The target is a bacterial PH domain-containing protein, or possibly one domain of it: MKCYGIMPERKLWVKIGIIIFGIYTIYNSAVNNNFFYLPFGIIMILVTFSERKHIISQEGVDIIYTICGFQFHNIWNWSEINTIHIDSISSKPNVELHIGKDITARRFILSKNDVDKALTITSKMNSKIYIAELKKRV

The starting design is a 69-residue minibinder: PSEVQRLAIREFLLFLKYYLGGTDGYIEGEFEHYSRDEDQEIADALIFKHFFKFIKLINKDNAIRKAHQ

Structure prediction before any mutation:
């Protein structure tokens, strides 16, 4: 069983701007014979074609980056996770889960139905995780 | 790498952090959480802030190299 996070779409003008800047960086490197910056321009362009997926499963809490057909997993095992804070307000009608490992946290946006599934997986895989409502300041 | 190149790498890595992750990842207790719309605008601003710093450092590096030719 897998729960997929809701991903907001990156604005098109941001992607276009980064591509233009990447091309500029490559051009600048070539014109000035300063090839140290050439890979950075290439990476900049490639990263605009990246995709991000949030997955909650029995294997753990995963962020998958797909760049040019290659997938990179950044998974947190359930044993590593300390806290889950629930925010029912900021992304209404969806619910945010703030999943914490040590001093770091990941924010996942889920539908109401998928939150129930995710919390069921959480309780099954690690009952010691602290689950509470997120207190939000105005 | 030179000092200017090290600073440029730092700014590029910060650009990548905000482009790839936005505000999805954060250090607990460091700041208050933002609304969904504010998060996107803050992420966009940080992306371009660090990218413009990166470009300024590239230009500074090129100027230093020309001065030593």

The site has two parts. The binder's two helices cover a greasy helical surface that includes target I18, F21, F40, M44 and V47, while a short binder strand and its flanking loops pair with the backbone from target I103 to R107. Below, target residues are labelled as such, and all others are the binder's. Every structure here is a model, and every effect on binding is computed from those models rather than measured. Each candidate is compared with its parent, the best design so far.

The first candidate combines G25->E and F51->L. G25, on the strand, only grazes target A105, while F51, on the second helix, rests against target F21 and M44. Does predicted binding rise?

Yes, it rises, and this becomes the parent. E25 lies against target T104 and forms a salt bridge with target R106, while L51 keeps the old ring's partners and adds target I18. Either the charge pair or a better hydrophobic fit could be responsible.

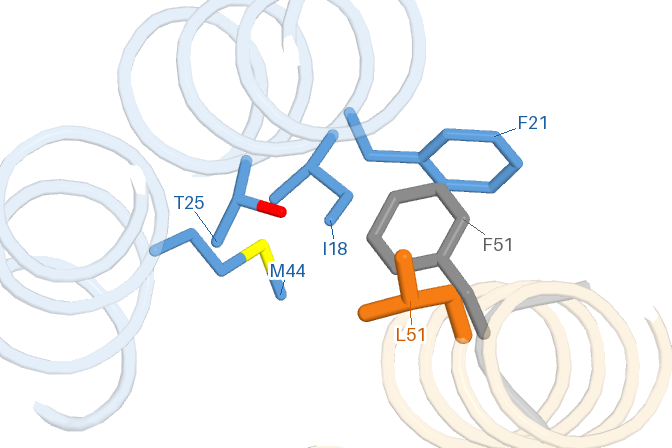
F51->L beside target I18, F21, T25 and M44, with the old side chain gray, the new one orange and target residues blue. These views use one predicted model apiece and draw its polar contacts as dashes; only those that persist from model to model count as bonds in the text.

Next come F15->Y, Y19->F, E41->S and D61->F. On the first helix, F15 and Y19 both touch target I18 and V47. On the second, E41 skims target K11, and D61 hydrogen-bonds to target N34 and Y37. Is there any binding benefit?

Neither benefit nor harm is predicted, so the parent stays. Y15 loses target V47, and F61 trades hydrogen bonds for packing. F19 keeps the tyrosine's contacts, suggesting that the hydroxyl is dispensable.

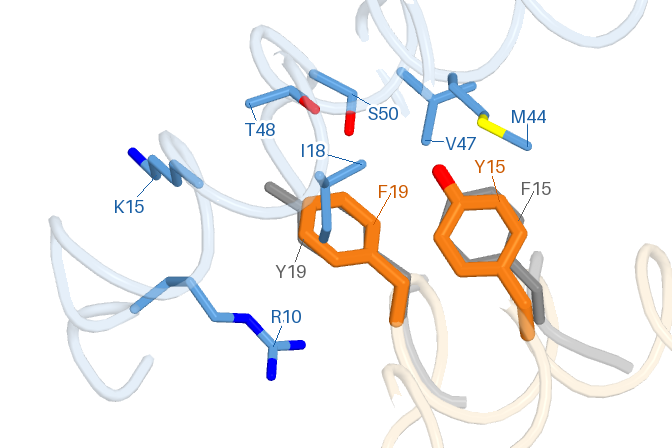
Y19->F and F15->Y among target R10, I18, M44, V47 and T48.

R36, on the second helix, touches target P8 and I109, bonds to the backbone of target I6 and sits near target R107. Does R36->Y reduce the binder's affinity?

No, it raises the predicted affinity and is carried forward. The tyrosine keeps the contacts with target P8 and I109, and H33 gains a hydrogen bond to target R107. A neutral ring probably preserves the packing while relieving repulsion between the arginines.

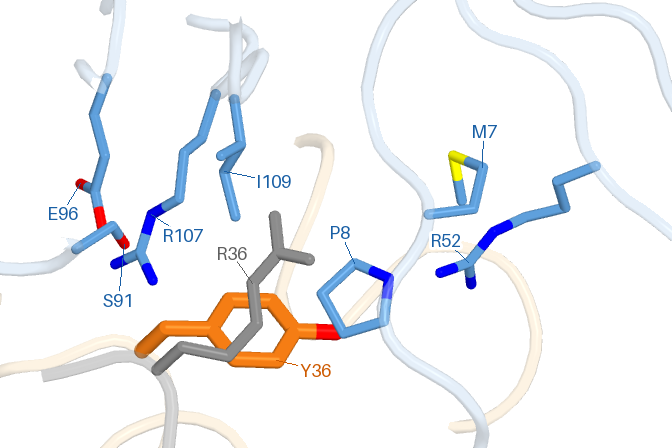
R36->Y with target P8, R52, R107 and I109.

Consider L20->F, I27->E, Y34->K and N59->Q. L20 meets target V47 and Y65, I27 touches target I103, the Y34 backbone bonds to target K136, and N59 bonds to target N28. Does binding go up, go down or stay flat?

It stays flat in the model, and the parent stands. F20 covers the same residues as leucine, E27 makes only slight contact, and K34 and Q59 move their hydrogen bonds to target S90 and Y24, respectively. The exchanges may roughly cancel.

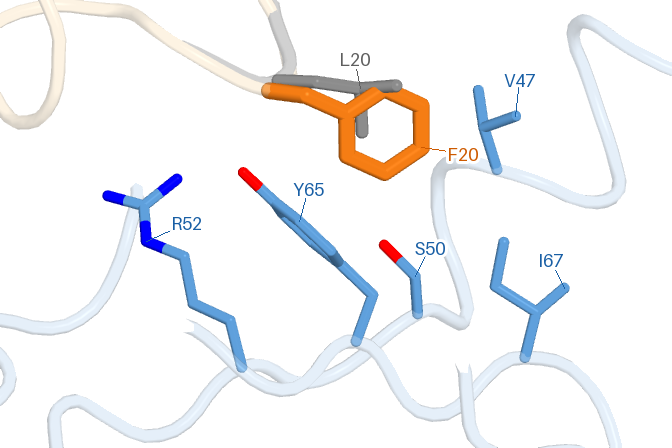
L20->F near target V47, R52 and Y65.

Now take G21->Q, T23->P, D39->A and K60->I. G21 brushes target Y65, T23 brushes target R52 and R107, D39 forms a salt bridge with target R107, and K60 has no lasting partner. Does this set hurt or help?

It helps predicted binding, and all four substitutions enter the parent. The new residues make little contact and A39 gives up the salt bridge, so their own contacts do not explain the gain. Elsewhere, the Y34 backbone bonds to target R107 and Q40 reaches target R10. Proline may steady its loop, though nothing isolates that effect.

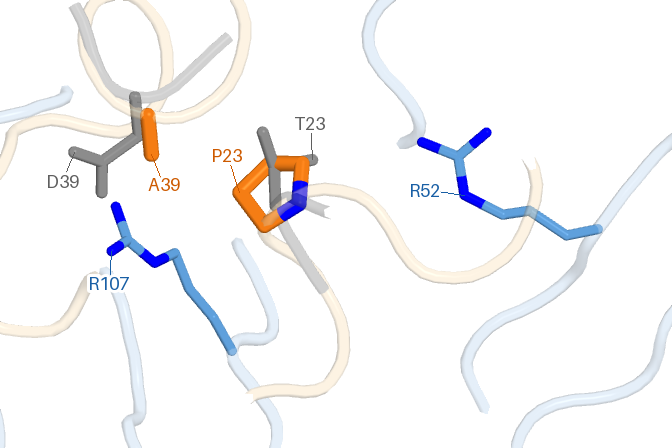
D39->A and T23->P beside target R52 and R107.

I27 now sits lightly against target I103 and T104, while L51 nestles among target I18, F21 and M44. Does binding rise after I27->Y and L51->V?

No, the prediction is flat, and neither is kept. Y27 settles against target I103, while the shorter V51 loses target I18. A small aliphatic residue seems tolerable at 51, unless the tyrosine masks a cost.

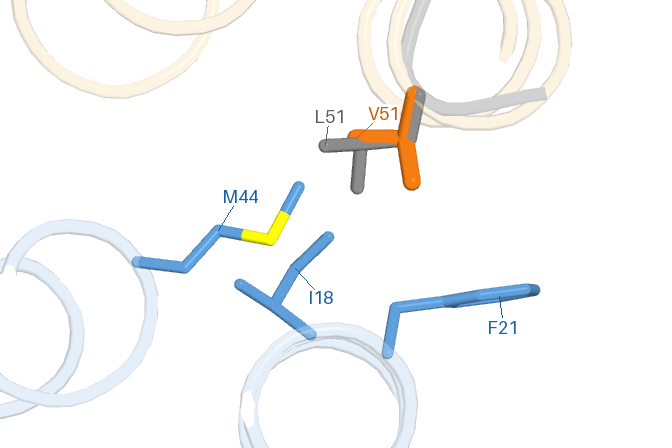
L51->V with target I18, F21 and M44.

Another candidate pairs D44->F with L51->W. On the second helix, D44 forms a salt bridge with target R10 and touches target V14, and L51 occupies the patch just described. Is any benefit expected?

None: the pair is a predicted liability and is dropped. F44 touches target W13 and V14 but cannot form the salt bridge. W51 exchanges target I18 for target Y24, and F15 and D24 lose contacts farther away. The bulky indole may shift the binder, although either substitution could be at fault.

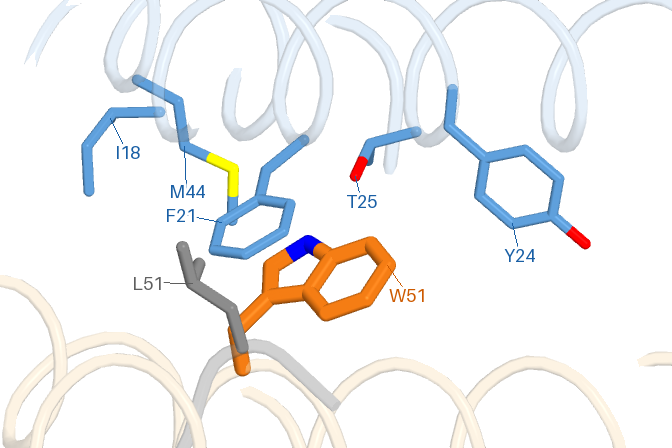
L51->W among target I18, F21, Y24, T25 and M44.

On the same helix, I47 leans on target I18, and F54 on target Y37, F40 and M44. Do I47->L and F54->Y reduce affinity?

No, computed affinity is about the same, and the parent remains. L47 keeps its partner, while Y54 trades target F40 for target T25. Such conservative changes probably leave the hydrophobic face largely intact.

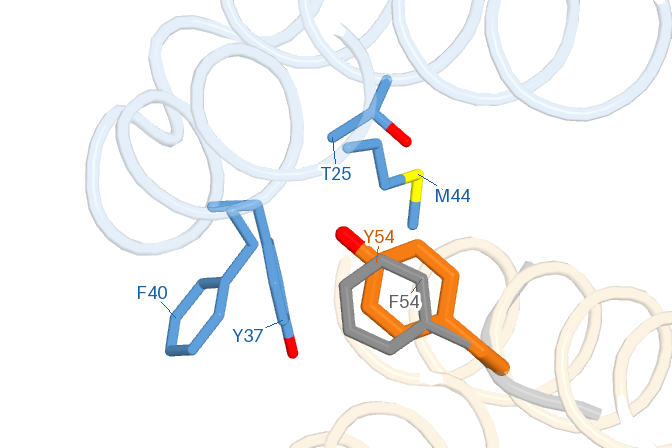
F54->Y beside target T25, Y37, F40 and M44.

L16 touches target V47, and loop residue D24 makes a salt bridge to target R52 and a hydrogen bond to target H54. H33 skims target K136, and R65 bonds to target N33 and N34. With L16->V, D24->W, H33->Q and R65->H, is binding up, down or flat?

Flat, by prediction, so none is kept. W24 spreads across target M7, P8, R52, H54, R107 and I109, and Q33 bonds to the target's backbone, but V16 and H65 lose steady contact. Gains may offset losses.

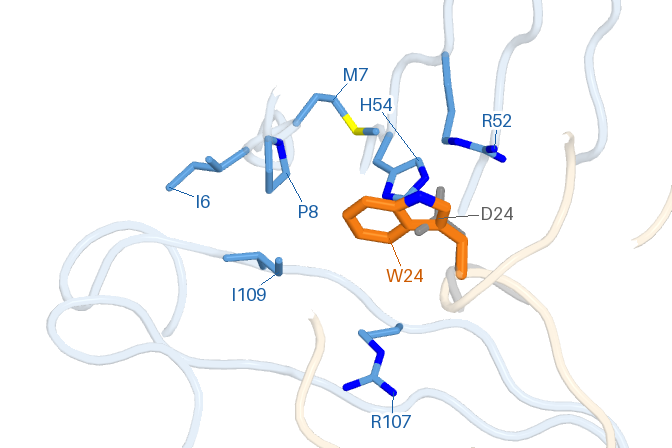
D24->W with target M7, P8, R52, H54, R107 and I109.

Try Q21->Y, P23->Q, L51->Y and N62->S. Q21 and P23 just reach target Y65 and R107, respectively. L51 contacts target I18, F21 and M44, and N62 bonds to target N28 and N34. Does the combination hurt or help?

It hurts modelled binding and is discarded. Y21 rests on target Y65, Q23 bonds to target R10 and R52, and Y51 bonds to target T25 and the target F21 backbone. Yet Y51 loses target I18, S62 loses target N28, and L20 loses target Y65. As with tryptophan, a large ring at 51 may fit poorly, though the other substitutions could share the blame.

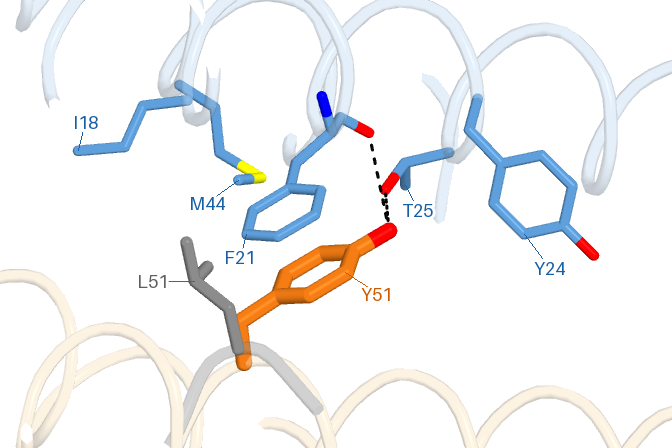
L51->Y among target I18, F21, Y24, T25 and M44.

I60, on the second helix, has no regular target partner. Does binding rise when I60->K restores the starting lysine?

No, it is predicted to stay level, and isoleucine remains. Lysine finds no partner either, suggesting that the earlier gain comes from the substitutions at 21, 23 or 39.

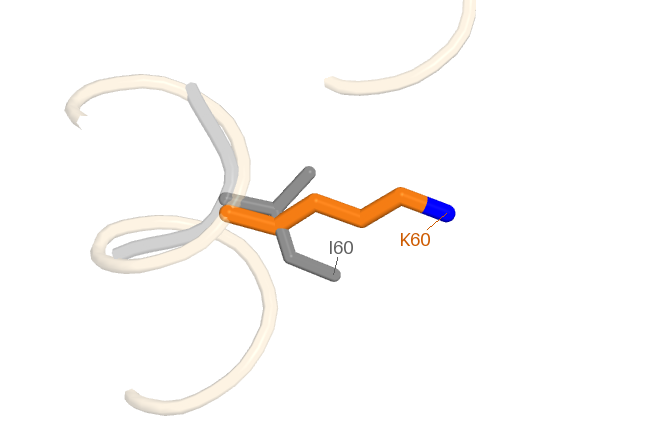
I60->K, with no target residue near enough to draw.

E25 and D44 form salt bridges with target R106 and R10, respectively. I27 grazes target I103, and I55 rests on target F21 and Y24. Is there any benefit from E25->Q, I27->M, D44->K and I55->R?

The model shows neither benefit nor harm, and the parent stays. Q25 hydrogen-bonds to target R106, M27 meets target I103, K44 touches target W13 and V14, and R55 keeps isoleucine's neighbours. Neither salt bridge looks essential in this combination.

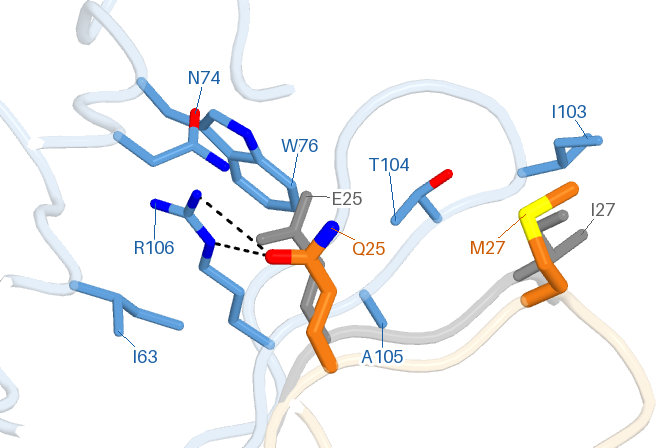
E25->Q and I27->M near target I103, T104, A105 and R106.

On the strand and the following loop, I27 and H33 only brush target I103 and K136, respectively. Do I27->R and H33->D reduce affinity?

No, expected affinity holds, and the parent is unchanged. R27 lies against target I103 and D33 against target R137. Position 27 appears indifferent to charge, perhaps because it sits at the interface's edge.

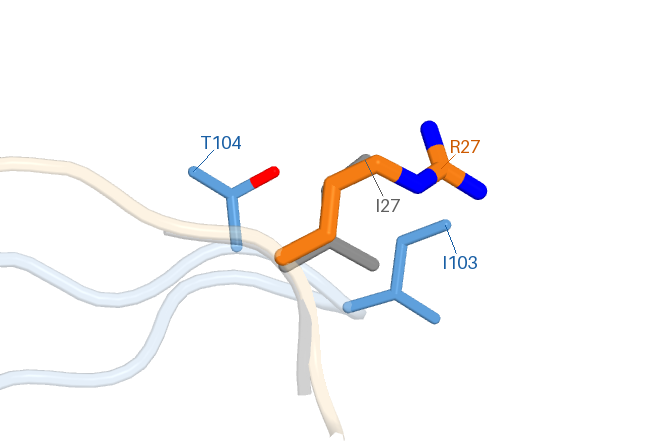
I27->R beside target I103 and T104.

Now consider A8->S, I9->M, F12->W and I58->V. On the first helix, A8 skims target Y37, I9 touches target F36 and F40, and F12 covers target F40, I43 and M44. I58 meets target Y37. Up, down or flat?

Predicted binding is flat, so the set is left behind. M9, W12 and V58 keep the old partners, S8 stays marginal, and W12 adds a hydrogen bond to the target F40 backbone. This surface seems to accept several hydrophobic shapes.

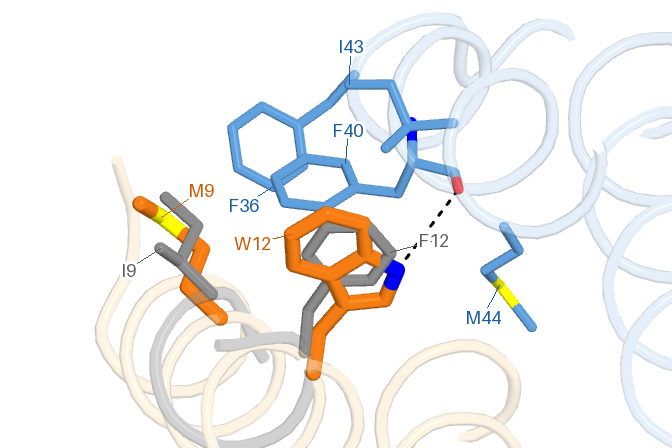
F12->W and I9->M with target F36, F40, I43 and M44.

F48 lies along a target helix, touching target W13, V14, G17, I18 and F21, while D61 bonds to target N34 and Y37. Do F48->W and D61->N hurt or help?

Neither, in the computation, and the parent stands. W48 covers the same residues, perhaps because the target's glycine leaves room for a ring. N61 retains the hydrogen bonds, which apparently need no charge.

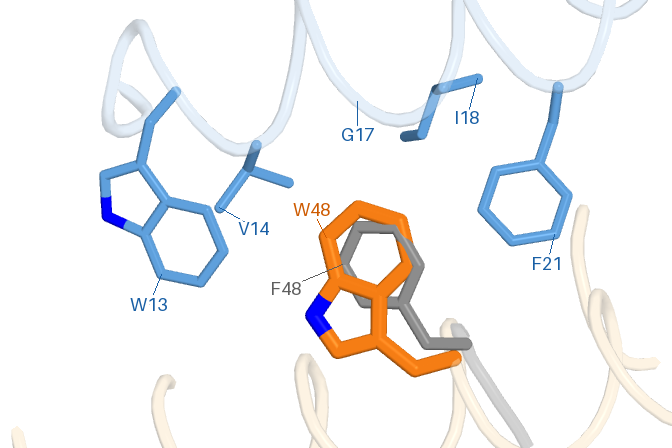
F48->W against target W13, V14, G17, I18 and F21.

E11 has no stable contact, I27 grazes target I103 and T104, the Y34 backbone bonds to target R107, and Q40 touches target R10. Does binding rise after E11->S, I27->E, Y34->L and Q40->E?

No, it stays flat in the model, and none is adopted. S11 and E27 add no contacts, and E40 leaves target R10. L34 preserves the backbone bond, which presumably does not depend on a tyrosine.

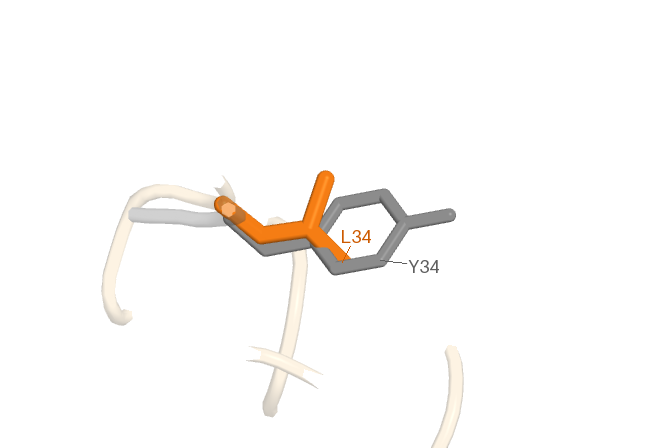
Y34->L, with no target residue close enough to show.

Loop residues F31 and Y34 both hydrogen-bond through their backbones to target R107. Is there any benefit from F31->P and Y34->S?

No benefit is predicted, and no harm, so the parent is retained. P31 loses steady contact, while the S34 backbone bonds to target S90 and R137. The loop may compensate by finding other partners.

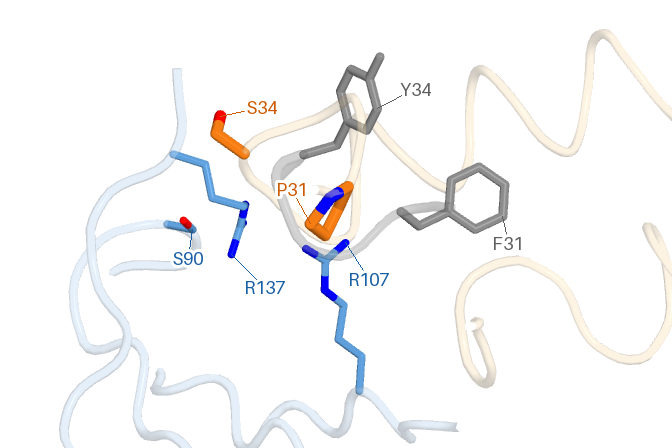
Y34->S and F31->P near target S90, R107 and R137.

The best design carries G21->Q, T23->P, G25->E, R36->Y, D39->A, F51->L and K60->I. Its interface is modelled with confidence, and it is predicted to bind far better than the start: PSEVQRLAIREFLLFLKYYLQGPDEYIEGEFEHYSYDEAQEIADALIFKHLFKFIKLINIDNAIRKAHQ

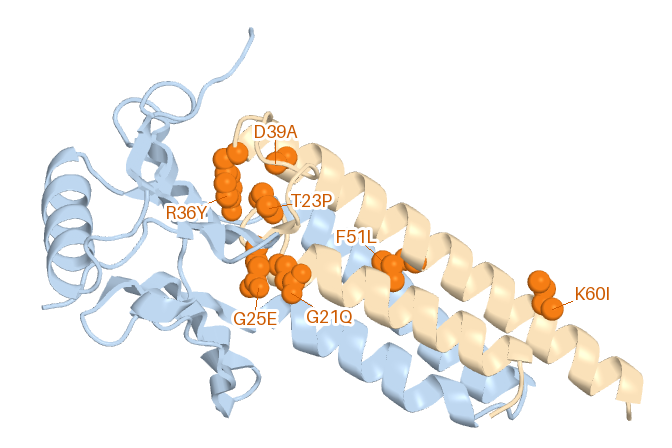
The final complex, with the target pale blue, the binder pale orange and the substituted side chains as orange spheres.

For this target, the predictions favor a continuous hydrophobic face, with I9, F12, F15, L16, Y19 and L20 on one helix and F48, L51, F54 and I58 on the other. An aromatic ring suits 48, while 51 appears to prefer a compact aliphatic side chain. The backbone from 24 to 28 should stay paired with target I103 to R107, with glutamate or glutamine at 25 facing target R106, and polar residues such as D61 and N62 suit the rim around target N34. The clearest single preference is tyrosine over arginine at 36, while 27, 34 and 60 are permissive. The models argue against positive charge at 36 and, less certainly, against large rings at 51.